Interviewer: The target is a stress-response A/B barrel domain-containing protein from Xylariales, with this sequence: MQFKQLLFTAIGALMASTATAAPTNAAPAIRQTDTQVTHFVSFEFLANQTQSDIDDVITRFLSLKDNCKKPDGSTYILTVSGGTNNSPTDRNGGFTHAWTNTFSSLDDRNYYLFEDPYHLAFEADMVYHLQDAFAFDFLPSTYQTLEELEIEGLD

The starting minibinder is: MAKDVKVRVLDRKEMRFFTADAKQDGKKVIVTLPDGSLLDAELSDDPKIQAYFADLGYIVAPIKQ

In silico complex, binder last:
Amino acid sequence: MQFKQLLFTAIGALMASTATAAPTNAAPAIRQTDTQVTHFVSFEFLANQTQSDIDDVITRFLSLKDNCKKPDGSTYILTVSGGTNNSPTDRNGGFTHAWTNTFSSLDDRNYYLFEDPYHLAFEADMVYHLQDAFAFDFLPSTYQTLEELEIEGLD
Amino acid sequence: MAKDVKVRVLDRKEMRFFTADAKQDGKKVIVTLPDGSLLDAELSDDPKIQAYFADLGYIVAPIKQ
Repeated sequence: MQFKQLLFTAIGALMASTATAAPTNAAPAIRQTDTQVTHFVSFEFLANQTQSDIDDVITRFLSLKDNCKKPDGSTYILTVSGGTNNSPTDRNGGFTHAWTNTFSSLDDRNYYLFEDPYHLAFEADMVYHLQDAFAFDFLPSTYQTLEELEIEGLD
Repeated sequence: MAKDVKVRVLDRKEMRFFTADAKQDGKKVIVTLPDGSLLDAELSDDPKIQAYFADLGYIVAPIKQ
């Protein structure tokens, strides 16, 4: 598991090599010297969840934007956007809901994942609702090789 | 007194959810993991968090009975 954390740090350093990753700067207010981090999340709910339970989860997920705060009280999540699967391809793997959270830096994304008490409380509540969750993070226009990622089973 | 309960467990290091048997006693819960070992978890000190935390990144939530 340290392997994924080390790769994530190396990815951040690679993105510092500059502006080739910014095809349009008309997106949310991101400084040219910062790297927007996308944290993609998708949920599969336990079979016993009612629509009311699911609606509450959606509301709680969207609330992360305004309620996740650094110790100084400032908010740091740039956007929270999501929806239910509408792909006709049936390739969703049992996951029905997805969101993206965006951050201005890897440090902010790491604080969100590992330190923010509002997110930790949210994550704890999701244990009551979820069969499974999927997460996938990426930086703009950043495509490391599989070898650079050191993914197990690459051979 | 300690109660037999079912719990949902999130292993944050492996990002895996599973159901397990546990004994709940107030602010403590002892979970029997799939390999048979025991996991001690305690209710968070943060009143906003209604879950039990254990070493190694586990979050434990008792299932309503």

Designer: All structures and binding effects here are inferred by computation, not observed.

Interviewer: Take Glu14Pro + Ile49Thr, in the binder's loops. The parent, our starting design, has no reliable docking position, so neither old residue has assignable contacts. What is the predicted verdict?

Designer: Detrimental. The candidate doesn't dock convincingly either.

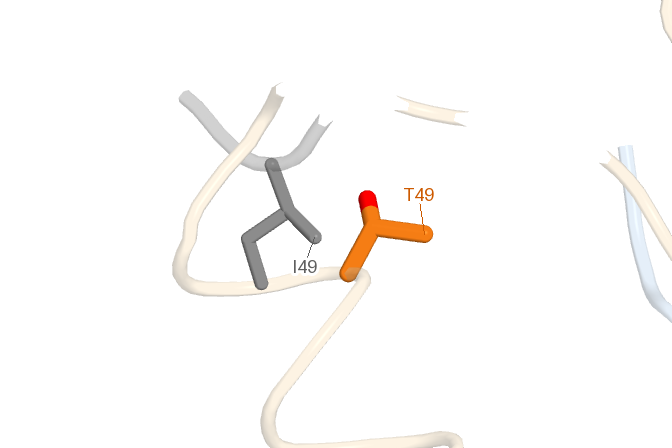
Ile49Thr, with the old binder overlaid on the new pose and no target residue near enough to draw; close-ups show old side chains gray, new ones orange and target residues blue. Dashes in these pictures mark polar contacts in a single prediction; the text goes by what most predictions agree on, which may be fewer bonds.

Interviewer: Is Arg12Leu + Glu14Gln + Phe53His, which removes two loop charges and alters a strand aromatic, expected to enhance or reduce affinity?

Designer: Expected to reduce it. Placement remains uncertain, so contacts offer no explanation.

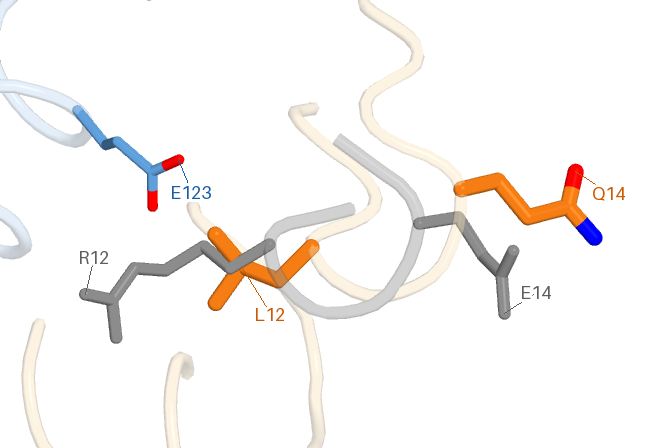
Arg12Leu + Glu14Gln with target Glu123, the old binder overlaid on the new pose.

Interviewer: Which way would Leu10Lys + Arg12Tyr move binding, shifting a positive charge from a loop to the first strand?

Designer: Downward, by prediction, and no clear interface emerges.

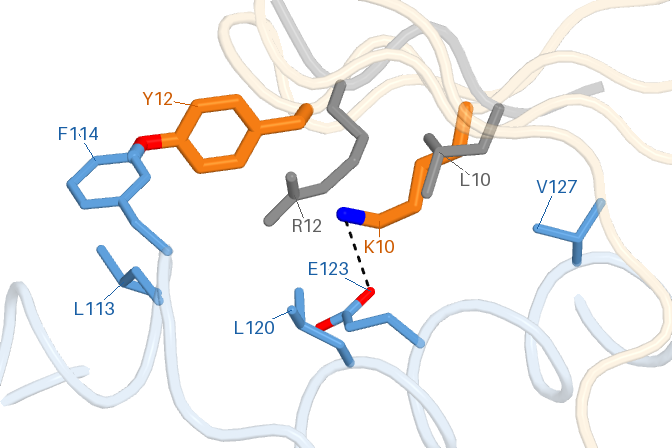
Arg12Tyr + Leu10Lys with target Leu113, Leu120 and Glu123.

Interviewer: Does Leu10Ile + Arg12Asp, which reverses that loop charge, strengthen the binder's hold?

Designer: No, modelled binding gets weaker, again without a trustworthy pose.

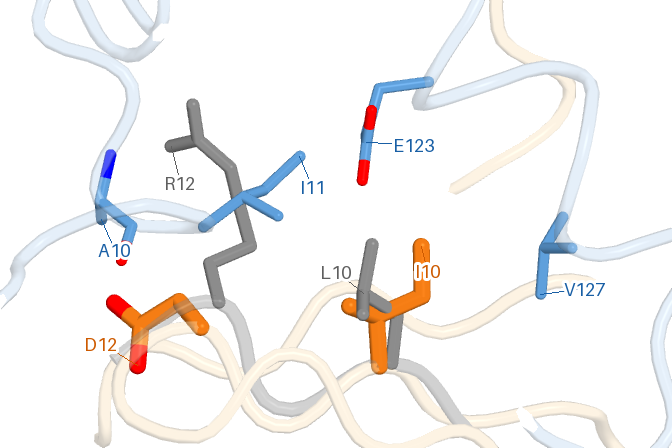
Arg12Asp + Leu10Ile with target Glu123 and Val127, the old binder overlaid on the new pose.

Interviewer: Leu10Phe + Lys48Phe + Ile49Tyr adds aromatic rings to the first strand and a loop. Computed verdict?

Designer: Detrimental. The rings bring no settled fit.

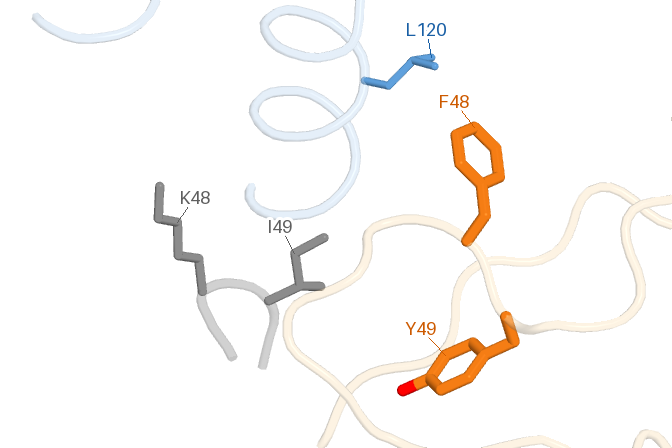
Ile49Tyr + Lys48Phe with target Leu120, the old binder overlaid on the new pose.

Interviewer: Should we expect Leu10Ile + Arg12Gln + Lys48Ile, with two fewer positive charges, to enhance or reduce affinity?

Designer: Expect a reduction. Where this candidate would sit is unresolved.

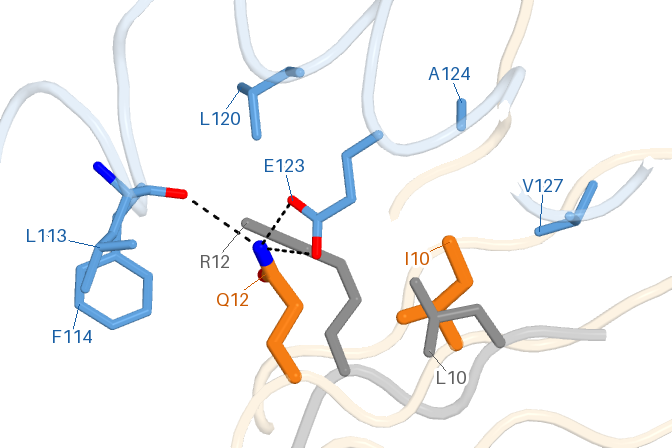
Arg12Gln + Leu10Ile with target Leu113, Leu120 and Glu123.

Interviewer: In what direction, if any, would Glu14His + Phe17Leu + Phe53Tyr move binding? It changes a loop acid and two strand aromatics.

Designer: The prediction points downward, with no dependable contacts to say why.

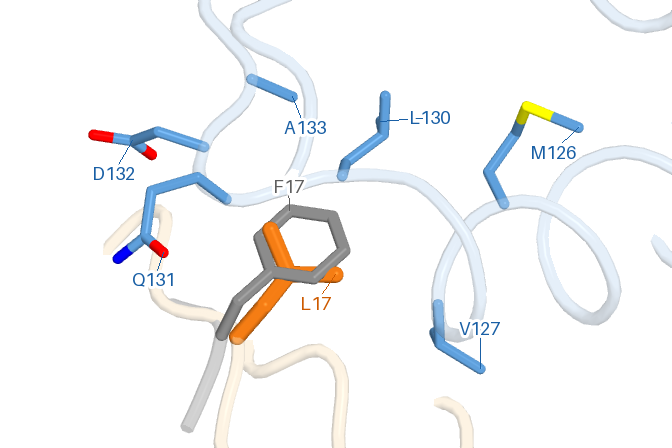
Phe17Leu with target Val127, Leu130 and Ala133.

Interviewer: Does the added bulk of Leu10Phe + Arg12Trp + Ala51Met strengthen the hold?

Designer: No, predicted binding weakens and docking stays uncertain. The starting design remains the parent.

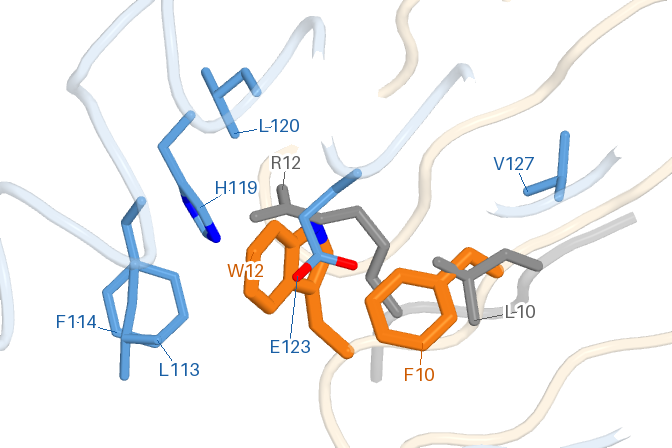
Arg12Trp + Leu10Phe with target Leu113, Phe114 and Leu120.

Interviewer: Met1Ser + Lys48Met + Ala61Lys changes the N-terminus, a loop and the last strand of that undocked parent. Predicted verdict?

Designer: Strongly beneficial. A confident pose appears, and this becomes the parent. Binder Met48 rests against the target's helical Pro117 and Tyr118. Binder Lys61 lies along target Ala124, Val127 and Tyr128 and forms a salt bridge with Asp125. Ser1 makes no lasting contact.

Interviewer: Why might that chemistry suit the site?

Designer: Methionine's flexible, nonpolar chain can mold to rings, while lysine offers a hydrocarbon stem for packing and a charged tip for the acid. No mutation earns the credit alone, though. Earlier candidates with phenylalanine or isoleucine at 48 fare worse, so a nonpolar residue there is no guarantee.

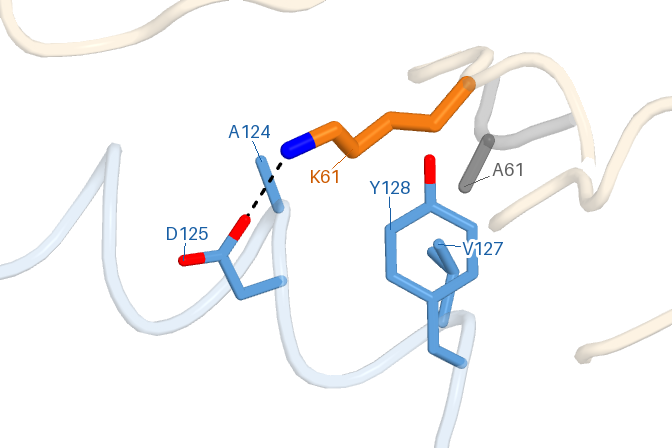
Ala61Lys with target Ala124, Asp125, Val127 and Tyr128.

Interviewer: Consider Leu10Tyr + Lys13Arg + Ile49Leu. Binder Leu10 leans on target Glu123, Ile49 on target Leu120 and Ala121, and Lys13 has no steady partner. Expected to enhance or reduce affinity?

Designer: Expected to reduce it sharply, and the pose becomes unreliable. Tyrosine may be too bulky, or leucine's different branching may fit the helix poorly; this candidate can't separate the causes.

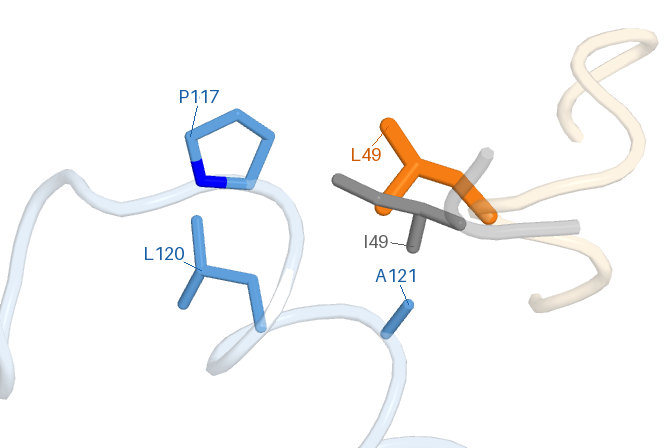
Ile49Leu with target Pro117, Leu120 and Ala121.

Interviewer: In Asp11Asn + Asp46Ser + Ala51Glu, binder Asp11 has no regular contact, while loop residues Asp46 and Ala51 just graze target Pro117 and Ala124, respectively. Which way would binding move?

Designer: Steeply downward in the model, with no secure docking. Such light contacts explain little, although Glu51 might bring an unwelcome negative charge near target Glu123 and Asp125.

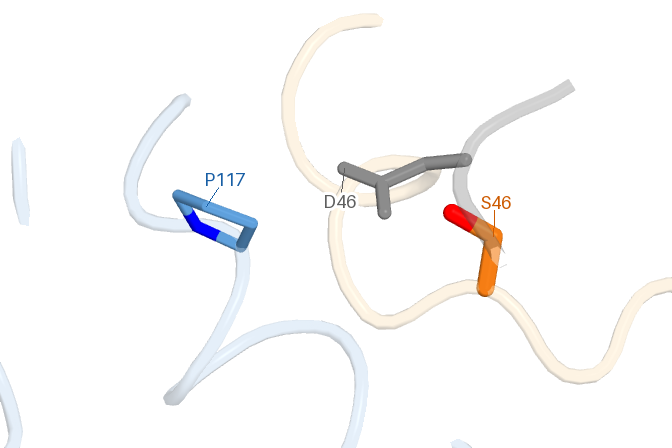
Asp46Ser with target Pro117, the candidate overlaid on the parent's pose.

Interviewer: Does Leu10Lys + Glu14Met strengthen the hold? Binder Leu10 still lies against target Glu123, and Glu14 has no consistent contact.

Designer: No, predicted binding gets much weaker and the pose is lost. The parent's contacts don't reveal why.

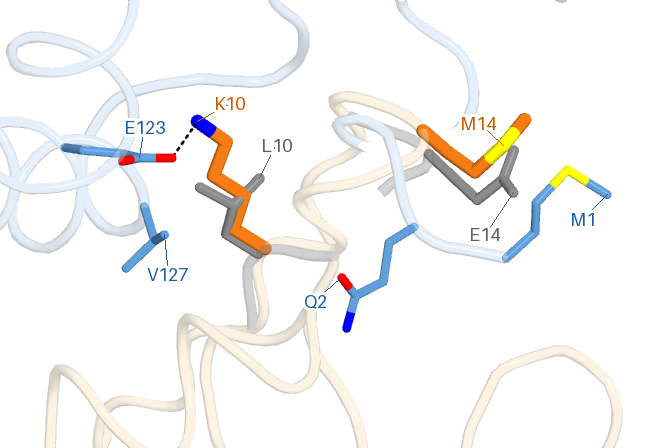
Leu10Lys + Glu14Met with target Met1, Gln2, Glu123 and Val127.

Interviewer: Leu10Lys + Arg16Lys replaces that same leucine, plus a second-strand arginine with no stable target contact. Computed verdict?

Designer: Highly beneficial, making this the parent. Binder Lys10 forms a salt bridge with target Glu123, while Lys16 finds no steady partner. Binder Arg12 stops packing against Glu123, though it has a salt bridge to it.

A positive charge plausibly suits that acid better than leucine does. Yet Leu10Lys also appears in losing candidates, with Arg12Tyr and with Glu14Met, so any benefit seems to depend on the accompanying residues, and Arg16Lys may contribute.

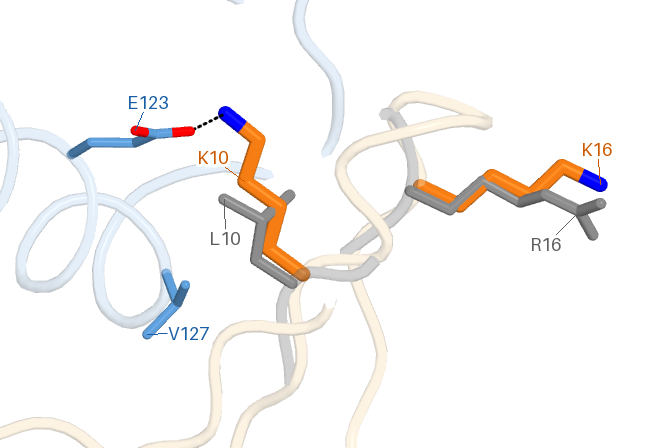
Leu10Lys + Arg16Lys with target Glu123 and Val127.

Interviewer: Now Lys10Leu + Arg12Gln + Phe17Leu. Besides the bridges from binder Lys10 and Arg12 to target Glu123, Arg12 hydrogen-bonds to the backbone of target Leu113. Binder Phe17 nestles against target Val127, Leu130, Asp132 and Ala133. Is affinity expected to rise or fall?

Designer: Expected to fall heavily, leaving no credible pose. Neither leucine nor glutamine can form a salt bridge, and leucine at 17 offers less surface than the ring. Any of these losses could matter.

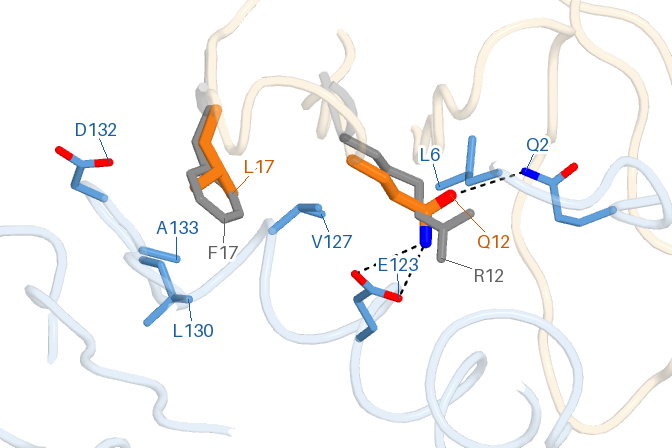
Phe17Leu + Arg12Gln with target Glu123, Val127, Leu130 and Ala133.

Interviewer: Glu14Arg + Val29Ile + Ala54Ser changes a loop residue and two strand residues, none in sustained contact with the target. Which way, if any, would binding move?

Designer: Upward, by prediction, and this candidate becomes the parent. The new residues make no sustained contacts either, and binder Arg12 loses its hydrogen bond to target Leu113, so contacts don't explain the gain. Extra positive charge might complement the acidic site, or the strand mutations might steady the fold.

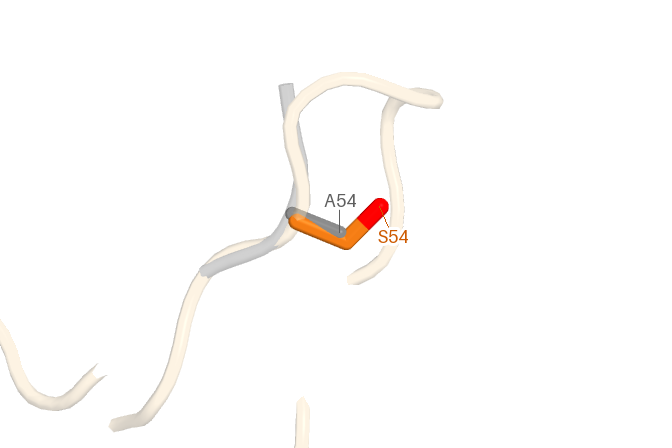
Ala54Ser, with no target residue near enough to draw.

Interviewer: Take Arg8Glu + Ile59Lys + Pro62Ala. Binder Arg8 packs against target Leu46, Val127 and Tyr128 and hydrogen-bonds to the backbones of Val127 and Leu130. Binder Ile59 touches target Glu123 and Ala124, and Pro62's backbone hydrogen-bonds to target Tyr128. Do these mutations strengthen the hold?

Designer: No, computed binding gets far weaker and the placement becomes doubtful. Glutamate can't donate hydrogen bonds to backbone carbonyls as arginine does. Lysine may pack less snugly than isoleucine, and alanine may loosen a backbone that proline restrains. Their separate effects are unknown.

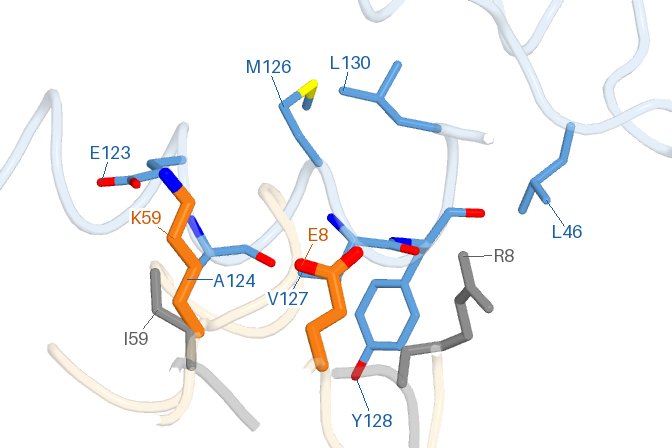
Arg8Glu + Ile59Lys with target Leu46, Glu123, Val127 and Tyr128, the candidate overlaid on the parent's pose.

Interviewer: Which design comes out best overall?

Designer: The one carrying Met1Ser + Leu10Lys + Glu14Arg + Arg16Lys + Val29Ile + Lys48Met + Ala54Ser + Ala61Lys. It is predicted to bind far better than the start, with a confident interface: SAKDVKVRVKDRKRMKFFTADAKQDGKKIIVTLPDGSLLDAELSDDPMIQAYFSDLGYIVKPIKQ

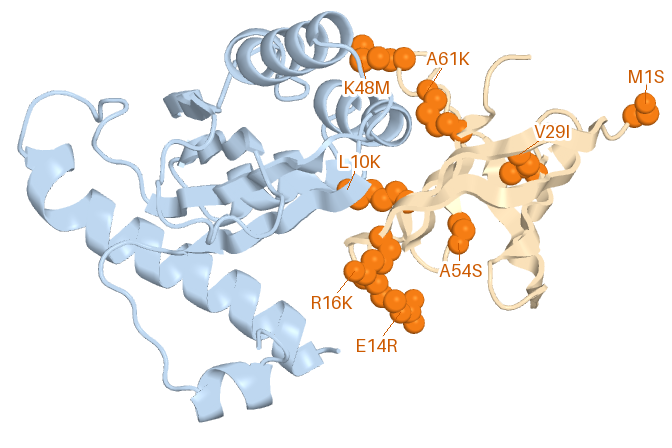
The whole final complex, with the target pale blue, the binder pale orange and side chains that differ from the start as orange spheres.

Interviewer: What does this target want from a binder?

Designer: The predictions favor positive charges facing its helical acids, with nonpolar packing alongside. Binder Lys10 and Arg12 pair with target Glu123, and Lys61 with target Asp125. Binder Met48, Ile49 and Ile59 cover the target's helical surface from Pro117 to Ala124, while Phe17 reaches from Val127 to the strand at Ala133, which binder Met15 also touches. Binder Arg8 and the backbone of Pro62 supply hydrogen bonds around target Tyr128.

The predictions disfavor removing the positive charges at binder positions 8, 10 and 12, shrinking Phe17, or replacing Ile49, Ile59 or Pro62. Because mutations always come in groups, these cautions apply to the combinations tried and remain tentative for any single residue.